The target is a phage protein from the Bacillus cereus group.

Target sequence: MERQMDLREVKKKINESRVSKLQVELFNWNGDEDESGFDLMVNLLDSDGDLIKDMVVIEYKQEEEKQAQAEAKKIHKKLSEHYTWMEVKYTETHE

Starting minibinder sequence: SENREYSVLEIQYAMVDAVLEAEGEEGGGGEDSPLEKIAISMNRSIADFARENGVETVSVADFRAIAAANPDVPPEVAELFLARLQ

This is the structural model for those sequences.
Amino acid sequence: MERQMDLREVKKKINESRVSKLQVELFNWNGDEDESGFDLMVNLLDSDGDLIKDMVVIEYKQEEEKQAQAEAKKIHKKLSEHYTWMEVKYTETHE
Amino acid sequence: SENREYSVLEIQYAMVDAVLEAEGEEGGGGEDSPLEKIAISMNRSIADFARENGVETVSVADFRAIAAANPDVPPEVAELFLARLQ
């Protein structure tokens, strides 16, 4: 795995944006054998659910799927507990 | 003043800003800090108040009344949140 942002930095970016919706997304790249993996993202959404900004938090190798899913669910729970007044979606996307 | 109104969203974000400022250093990352737990509980109370009354703004007086009714929110923490909002 390779962390791009810590959770404190993620919360700071969320707070600066004043968005009304969030999404935790685990995106599976399914390219050539050496180019497959997962991006754990936190997406900032407008009130209609349209993407304002995506933030890659952690990159995982293809063999790290269980670790990626566990961390994505953990981040989803923490953000949902911290931002209790808004919808925090969880999505796993497979290319 | 006690009649000054703030948007619900701005109030809720001001409280999480206060938590981030207090946690500036290493927070452990696992369990919520005591201040974070207080902010979470107060944010729920504010959201419930707004929904029940059909409002998008809350006065300083209403904020204090909501906090006083919430056993999880000490008065000193409620004032800390208000100071950041103002």

Every structure and outcome here reflects how a prediction model saw the interface, and none was measured in a lab.

The first mutant was Y13->N/E36->R. Binder Y13, on helix 1, lay against target I14, N15, R18, Y83 and W85 and hydrogen-bonded to the backbone of V19. Binder E36, on helix 2, made a salt bridge to target K11 and both touched and hydrogen-bonded to H82. The mutant scored far below the starting design, and the model could not place it reliably. Either mutation could be responsible: asparagine cannot fill the space of a tyrosine ring, and arginine brings a positive charge toward a lysine.

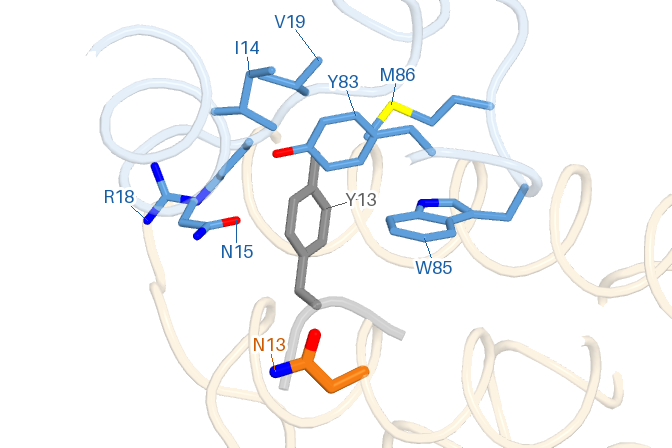
Binder Y13->N among target residues including N15, R18, V19 and W85, with the old side chain gray, the new one orange and the target's residues blue. Only one of the repeated predictions is pictured each time, with dashes for its possible hydrogen bonds; the text follows the consensus of the predictions, so the two can differ.

With the starting design still the current lead, E31->K/A47->L changed a loop residue and a helix 2 residue, neither in steady contact with the target. The predicted effect was strongly negative, with no dependable binding mode. The contacts don't explain this, although reversing a charge on a loop near the target's lysines may have been unfavorable.

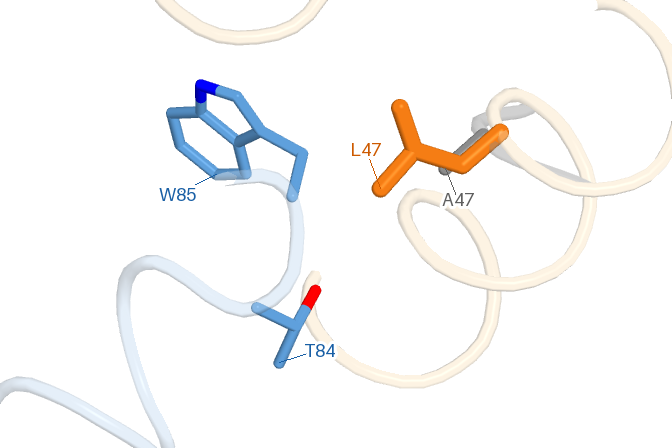
Binder A47->L near target T84 and W85, with the mutant overlaid on the earlier pose.

L20->D/E36->T replaced a helix 1 leucine that rested on target K11 and K12, along with the glutamate that engaged target K11 and H82. This mutant underperformed the current lead in silico. Binder D20 only grazed target N15, and T36 only grazed target H82. Binder E25 gained a salt bridge to target R8, while Y13 came away from target I14. Lysines have long hydrocarbon stems, which a leucine probably covers better than a short, charged aspartate.

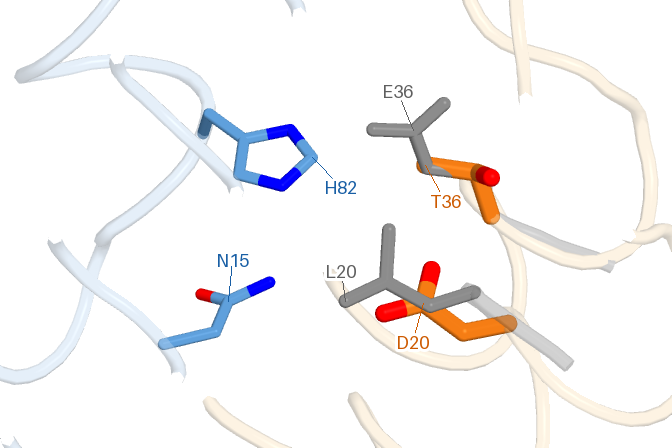
Binder L20->D/E36->T with target N15 and H82, the old binder superimposed on the new pose.

In N43->L/R44->K, both mutations fell on helix 2, where binder N43 touched target W85 and R44 touched target T84. The pair was expected to be a much weaker binder than the current lead. No trustworthy complex emerged, so the cause is unclear. Keeping the charge at 44 and offering the tryptophan a greasier neighbor was evidently not enough.

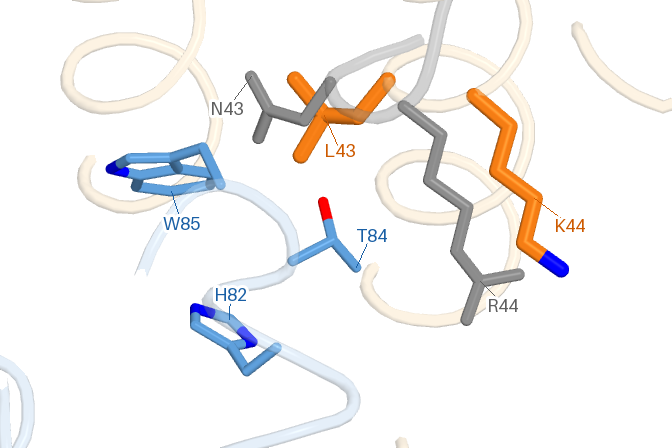
Binder N43->L/R44->K beside target H82, T84 and W85.

Next came Y13->L/E31->D, which altered the tyrosine nestled between the target's I14 to V19 stretch and its Y83 and W85, plus a loop glutamate with no regular partner. It scored far below the current lead, and its placement was uncertain. Leucine is hydrophobic but has neither a flat ring nor a hydroxyl for the backbone of target V19. That makes the tyrosine's loss the likelier cause, though it was not tested alone.

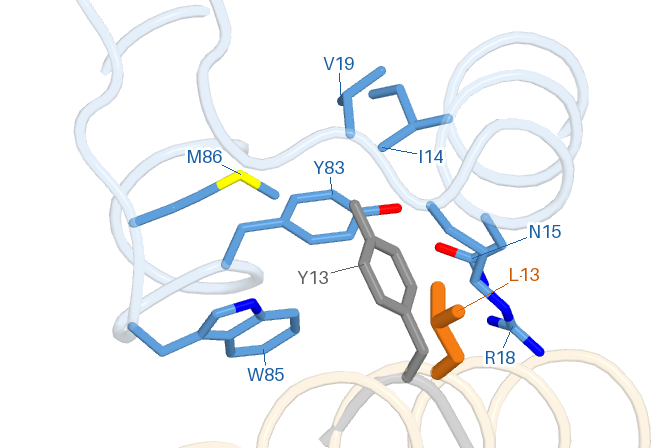
Binder Y13->L, overlaid on the earlier pose, with target residues including I14, V19, Y83 and W85.

E36->T/I40->R changed the binder's partner for target K11 and H82, and the isoleucine one turn along that leaned on target T84. The predicted effect was large and negative, and the model found no convincing arrangement. Removing an acid while adding an arginine plausibly made this face of helix 2 a poor match for target K11.

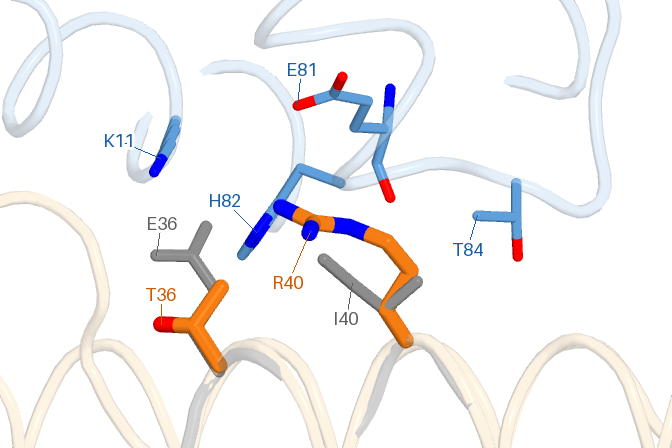
Binder E36->T/I40->R, placed on the earlier pose, with target K11, E81, H82 and T84.

E31->D/E36->Q shortened the loop glutamate that had no steady contact and put an amide in place of the acid facing target K11 and H82. In silico it underperformed by a wide margin, leaving no reliable structure to inspect. Glutamine keeps the length of glutamate and can still hydrogen-bond, so the charge at 36 may be what mattered. However, E31->D had now appeared in two heavy losses and could not be assumed harmless.

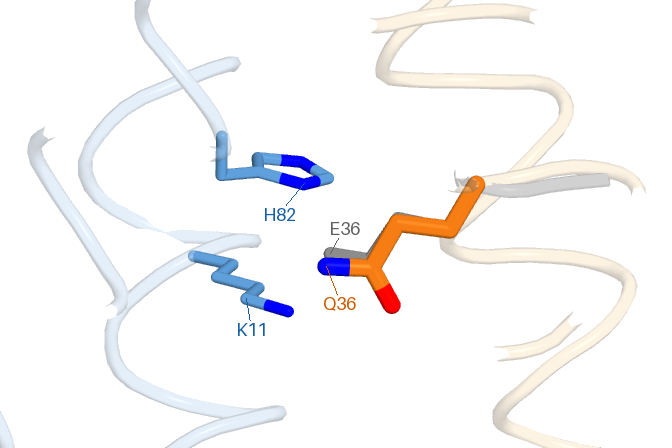
Binder E36->Q with target K11 and H82, the mutant superimposed on the earlier pose.

E36->N/I40->Y revisited the glutamate at target K11 and H82 and the isoleucine at target T84. This one was expected to be a weaker binder than the current lead. Binder N36 kept a hydrogen bond to target H82, Y40 still lay on target T84, and binder D32 no longer sat close to the like charge of target E81. The salt bridge to target K11 was gone, however, which seems the most likely cost.

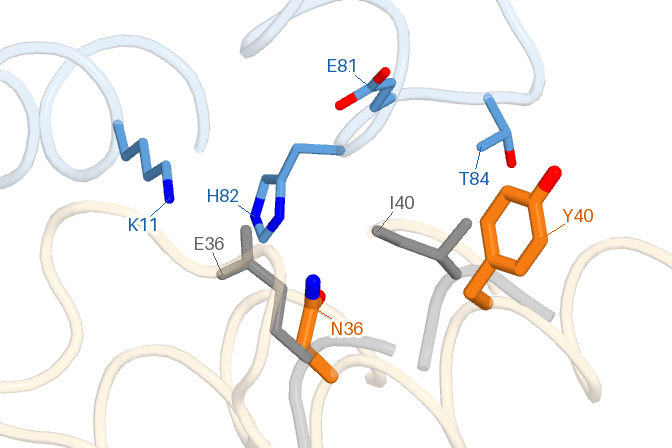
Binder E36->N/I40->Y facing target K11, E81, H82 and T84.

G30->E/D72->K involved two binder loop positions. G30 hydrogen-bonded to target K78 through its backbone, and D72 had no lasting contact. The mutant scored above the starting design and became the current lead. Binder E30 kept the backbone bond and added salt bridges to target K74 and K78, while K72 remained without a partner. The gain probably came from putting an acid within reach of lysines on successive turns of a target helix, although the mutations were not separated.

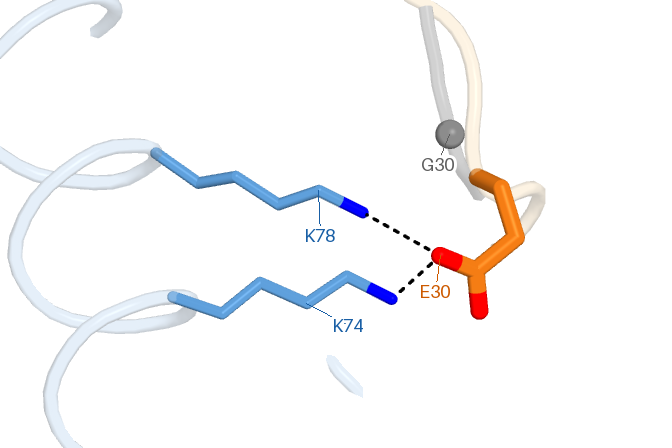
Binder G30->E with target K74 and K78.

On that background came V16->A/N43->H. Binder V16 sat against target H82 and W85, while N43 by now only brushed target T84 and W85. The predicted effect was positive, and both mutations were carried forward. Binder H43 settled against target W85, A16 made only glancing contact with target N15 and W85, and binder D32 gained a hydrogen bond to target H82. Binder L9 and I40 lost their packing on target W85 and T84, respectively. A histidine ring may suit the flat tryptophan, and the smaller alanine may have let the surfaces readjust.

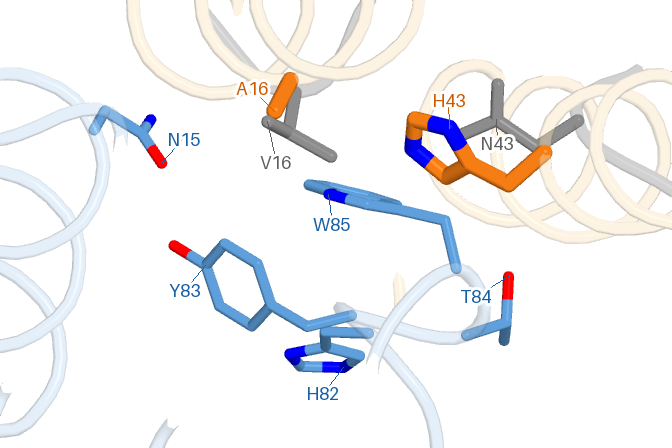
Binder V16->A/N43->H around target N15, H82, Y83, T84 and W85.

E23->T/E36->D replaced a helix 1 glutamate that skimmed target R8 and K11, and shortened the one bonded to target K11 and H82. It underperformed the current lead in silico. Binder T23 stayed in faint contact with target R8, D36 scarcely reached target H82 and made no salt bridge, and Y13 lost its packing on target Y83. Since aspartate keeps the charge, position 36 appears to need the reach of glutamate too.

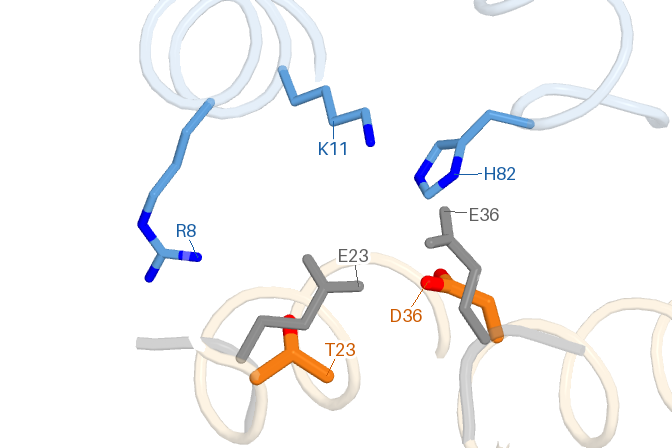
Binder E23->T/E36->D near target R8, K11 and H82.

The next mutant, D32->Q/I40->H, changed the loop aspartate hydrogen-bonded to target H82 and an isoleucine now only loosely touching target E81, H82 and T84. It scored far below the current lead, with no well-defined docking. Disturbing the surroundings of target H82 from two positions is a possible reason, but neither mutation can be singled out.

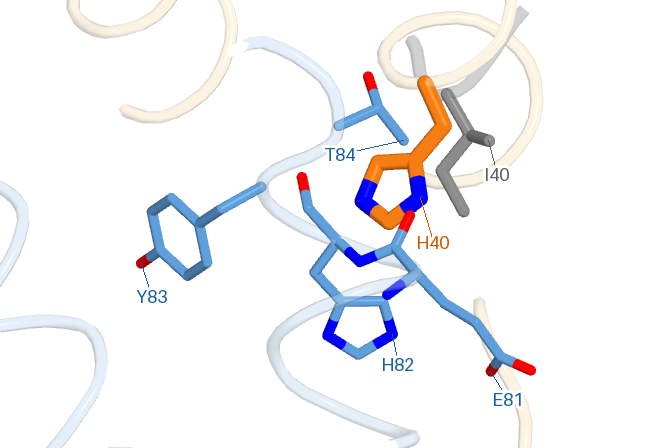
Binder I40->H, overlaid on the earlier pose, with target E81, H82, Y83 and T84.

Q12->E/G24->D introduced two acids. Binder Q12 had rested on target W85, and G24, just past helix 1, had offered a backbone hydrogen bond to target R8. The result was expected to be a far weaker binder. E12 still touched target W85, now joined by binder A16, and D24 formed a salt bridge with target R8. But target R8 lost its bond to the binder's L20 backbone, target H82 its bond to D32, and target Y83 its packing with Y13. Glycine may allow a turn that aspartate strains, or a charge may sit poorly beside the tryptophan.

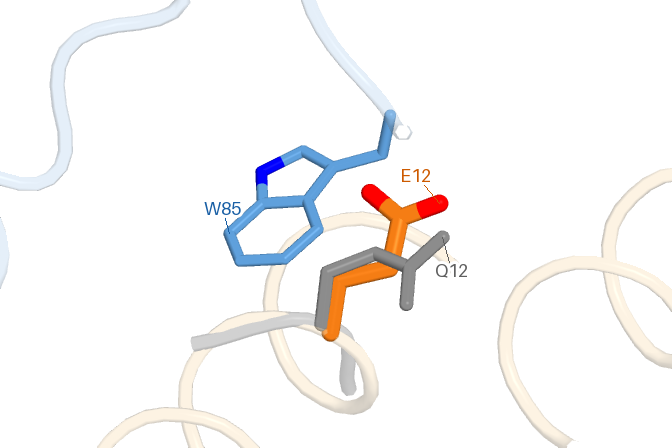
Binder Q12->E next to target W85.

D17->S/L20->I altered neighboring turns of helix 1. Binder D17 hydrogen-bonded to target N15 and paired with the charge of R18, while binder L20 covered target R8, K11 and K12 and bonded to R8 through its backbone. The predicted effect was heavily negative. S17 hardly touched target N15, I20 kept the backbone bond but stopped packing on target R8, and binder Y13 lost its packing on target V19. Serine is short and neutral, so the missing polar links were probably part of the cost.

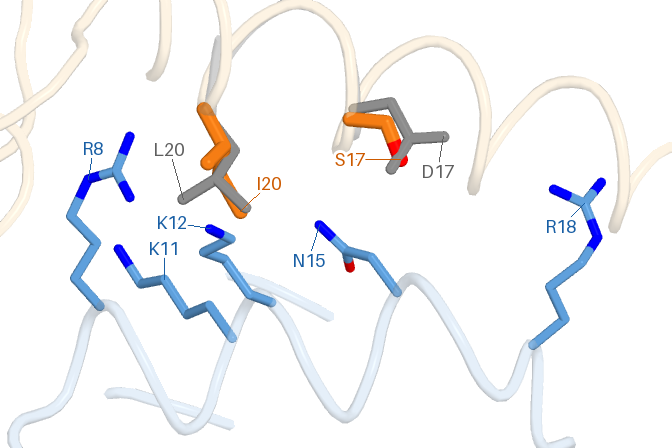
Binder D17->S/L20->I along target R8, K11, K12, N15 and R18.

L20->I/A47->V made the same swap at the leucine spanning target R8, K11 and K12, this time with a change to an alanine that lacked steady contact. It also underperformed badly in silico. Binder I20 touched target R8 and K11 but lost K12 and the backbone bond, V47 found no partner, and binder D32 lost its hydrogen bond to target H82. Two large losses sharing L20->I suggest that shape matters here, since isoleucine branches closer to the backbone than leucine.

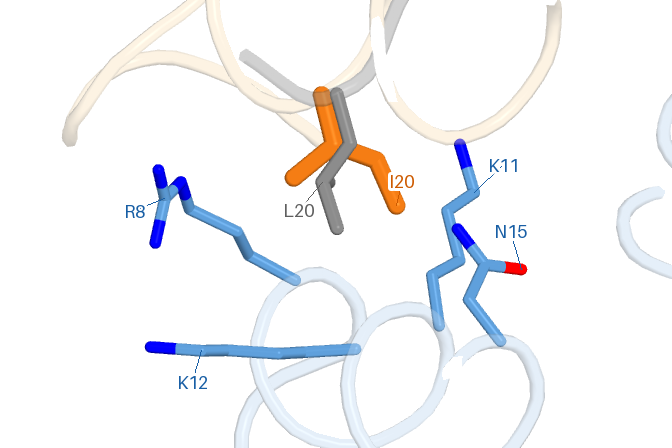
Binder L20->I with target R8, K11, K12 and N15.

In H43->F/R44->G, the histidine on target W85 was replaced together with an arginine that only skimmed target T84. This mutant scored far below the current lead. Binder F43 still lay against target W85, G44 had no steady contact, and the hydrogen bond from binder D32 to target H82 disappeared. Glycine may have loosened helix 2, or the smaller, polar ring of histidine may fit better than phenylalanine.

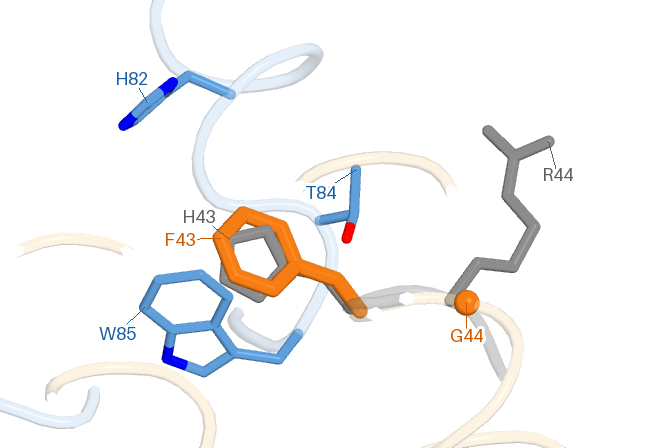
Binder H43->F/R44->G by target H82, T84 and W85.

M15->I/A47->L changed one residue each on binder helices 1 and 2, neither of which consistently touched the target. It outperformed the current lead in silico, and both mutations were kept. Binder I15 still had no partner, but L47 reached target W85, and binder D32 now packed against target H82. Leucine probably spans a gap that alanine and valine could not. A47->L had also been part of the heavy loss with E31->K, so that result may have come from the lysine, or the leucine may depend on the mutations adopted since.

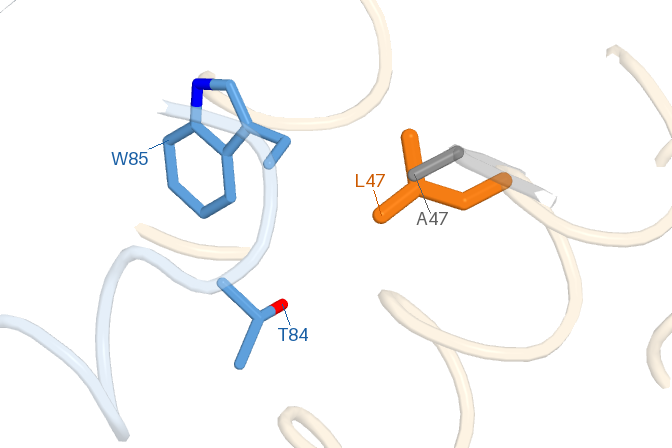
Binder A47->L beside target T84 and W85.

That mutant was the best overall, and it was expected to be a much stronger binder than the starting design. It carried M15->I/V16->A/G30->E/N43->H/A47->L/D72->K, and its interface was modelled with confidence.

Final sequence: SENREYSVLEIQYAIADAVLEAEGEEGGGEEDSPLEKIAISMHRSILDFARENGVETVSVADFRAIAAANPKVPPEVAELFLARLQ

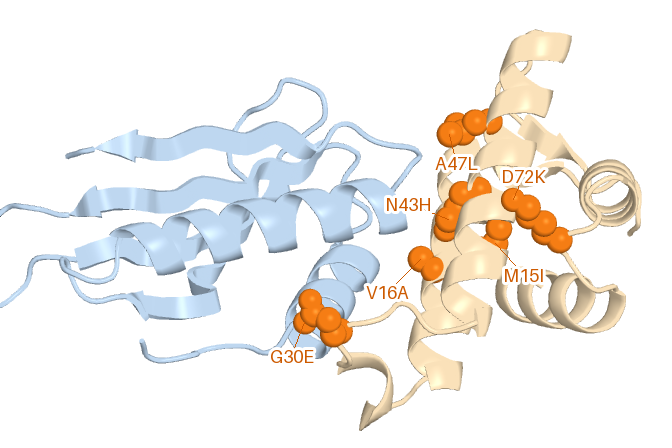
The whole final complex, with the target pale blue, the binder pale orange and the side chains that differ from the start as orange spheres.

Against this target, the predictions favored a binder that surrounds target W85 and meets the nearby basic residues with well-placed acids. On helix 1, that meant tyrosine at 13, with its ring among target I14, N15, R18, Y83 and W85 and a hydrogen bond to the V19 backbone. It also meant aspartate at 17 for target N15 and R18, and leucine at 20 across target R8, K11 and K12. Binder Q12, H43 and L47 completed the enclosure of the tryptophan, with a small alanine sufficing at 16.

In the binder's loop and helix 2, the predictions favored glycine at 24 for a backbone bond to target R8, glutamate at 30 toward target K74 and K78, aspartate at 32 beside target H82, and glutamate at 36 to reach both target K11 and H82. Every mutant that replaced binder E36 scored lower, whether it changed the length, the charge or both.

They disfavored smaller, nonaromatic residues at binder position 13, serine at 17, aspartate or isoleucine at 20, new positive charges at 31, 36 or 40, and glycine within helix 2. Extra acids were no general remedy, as the pair at 12 and 24 showed. Because the mutations always came in pairs, these preferences are inferences, best supported at binder positions 13, 20 and 36, where different mutants agreed.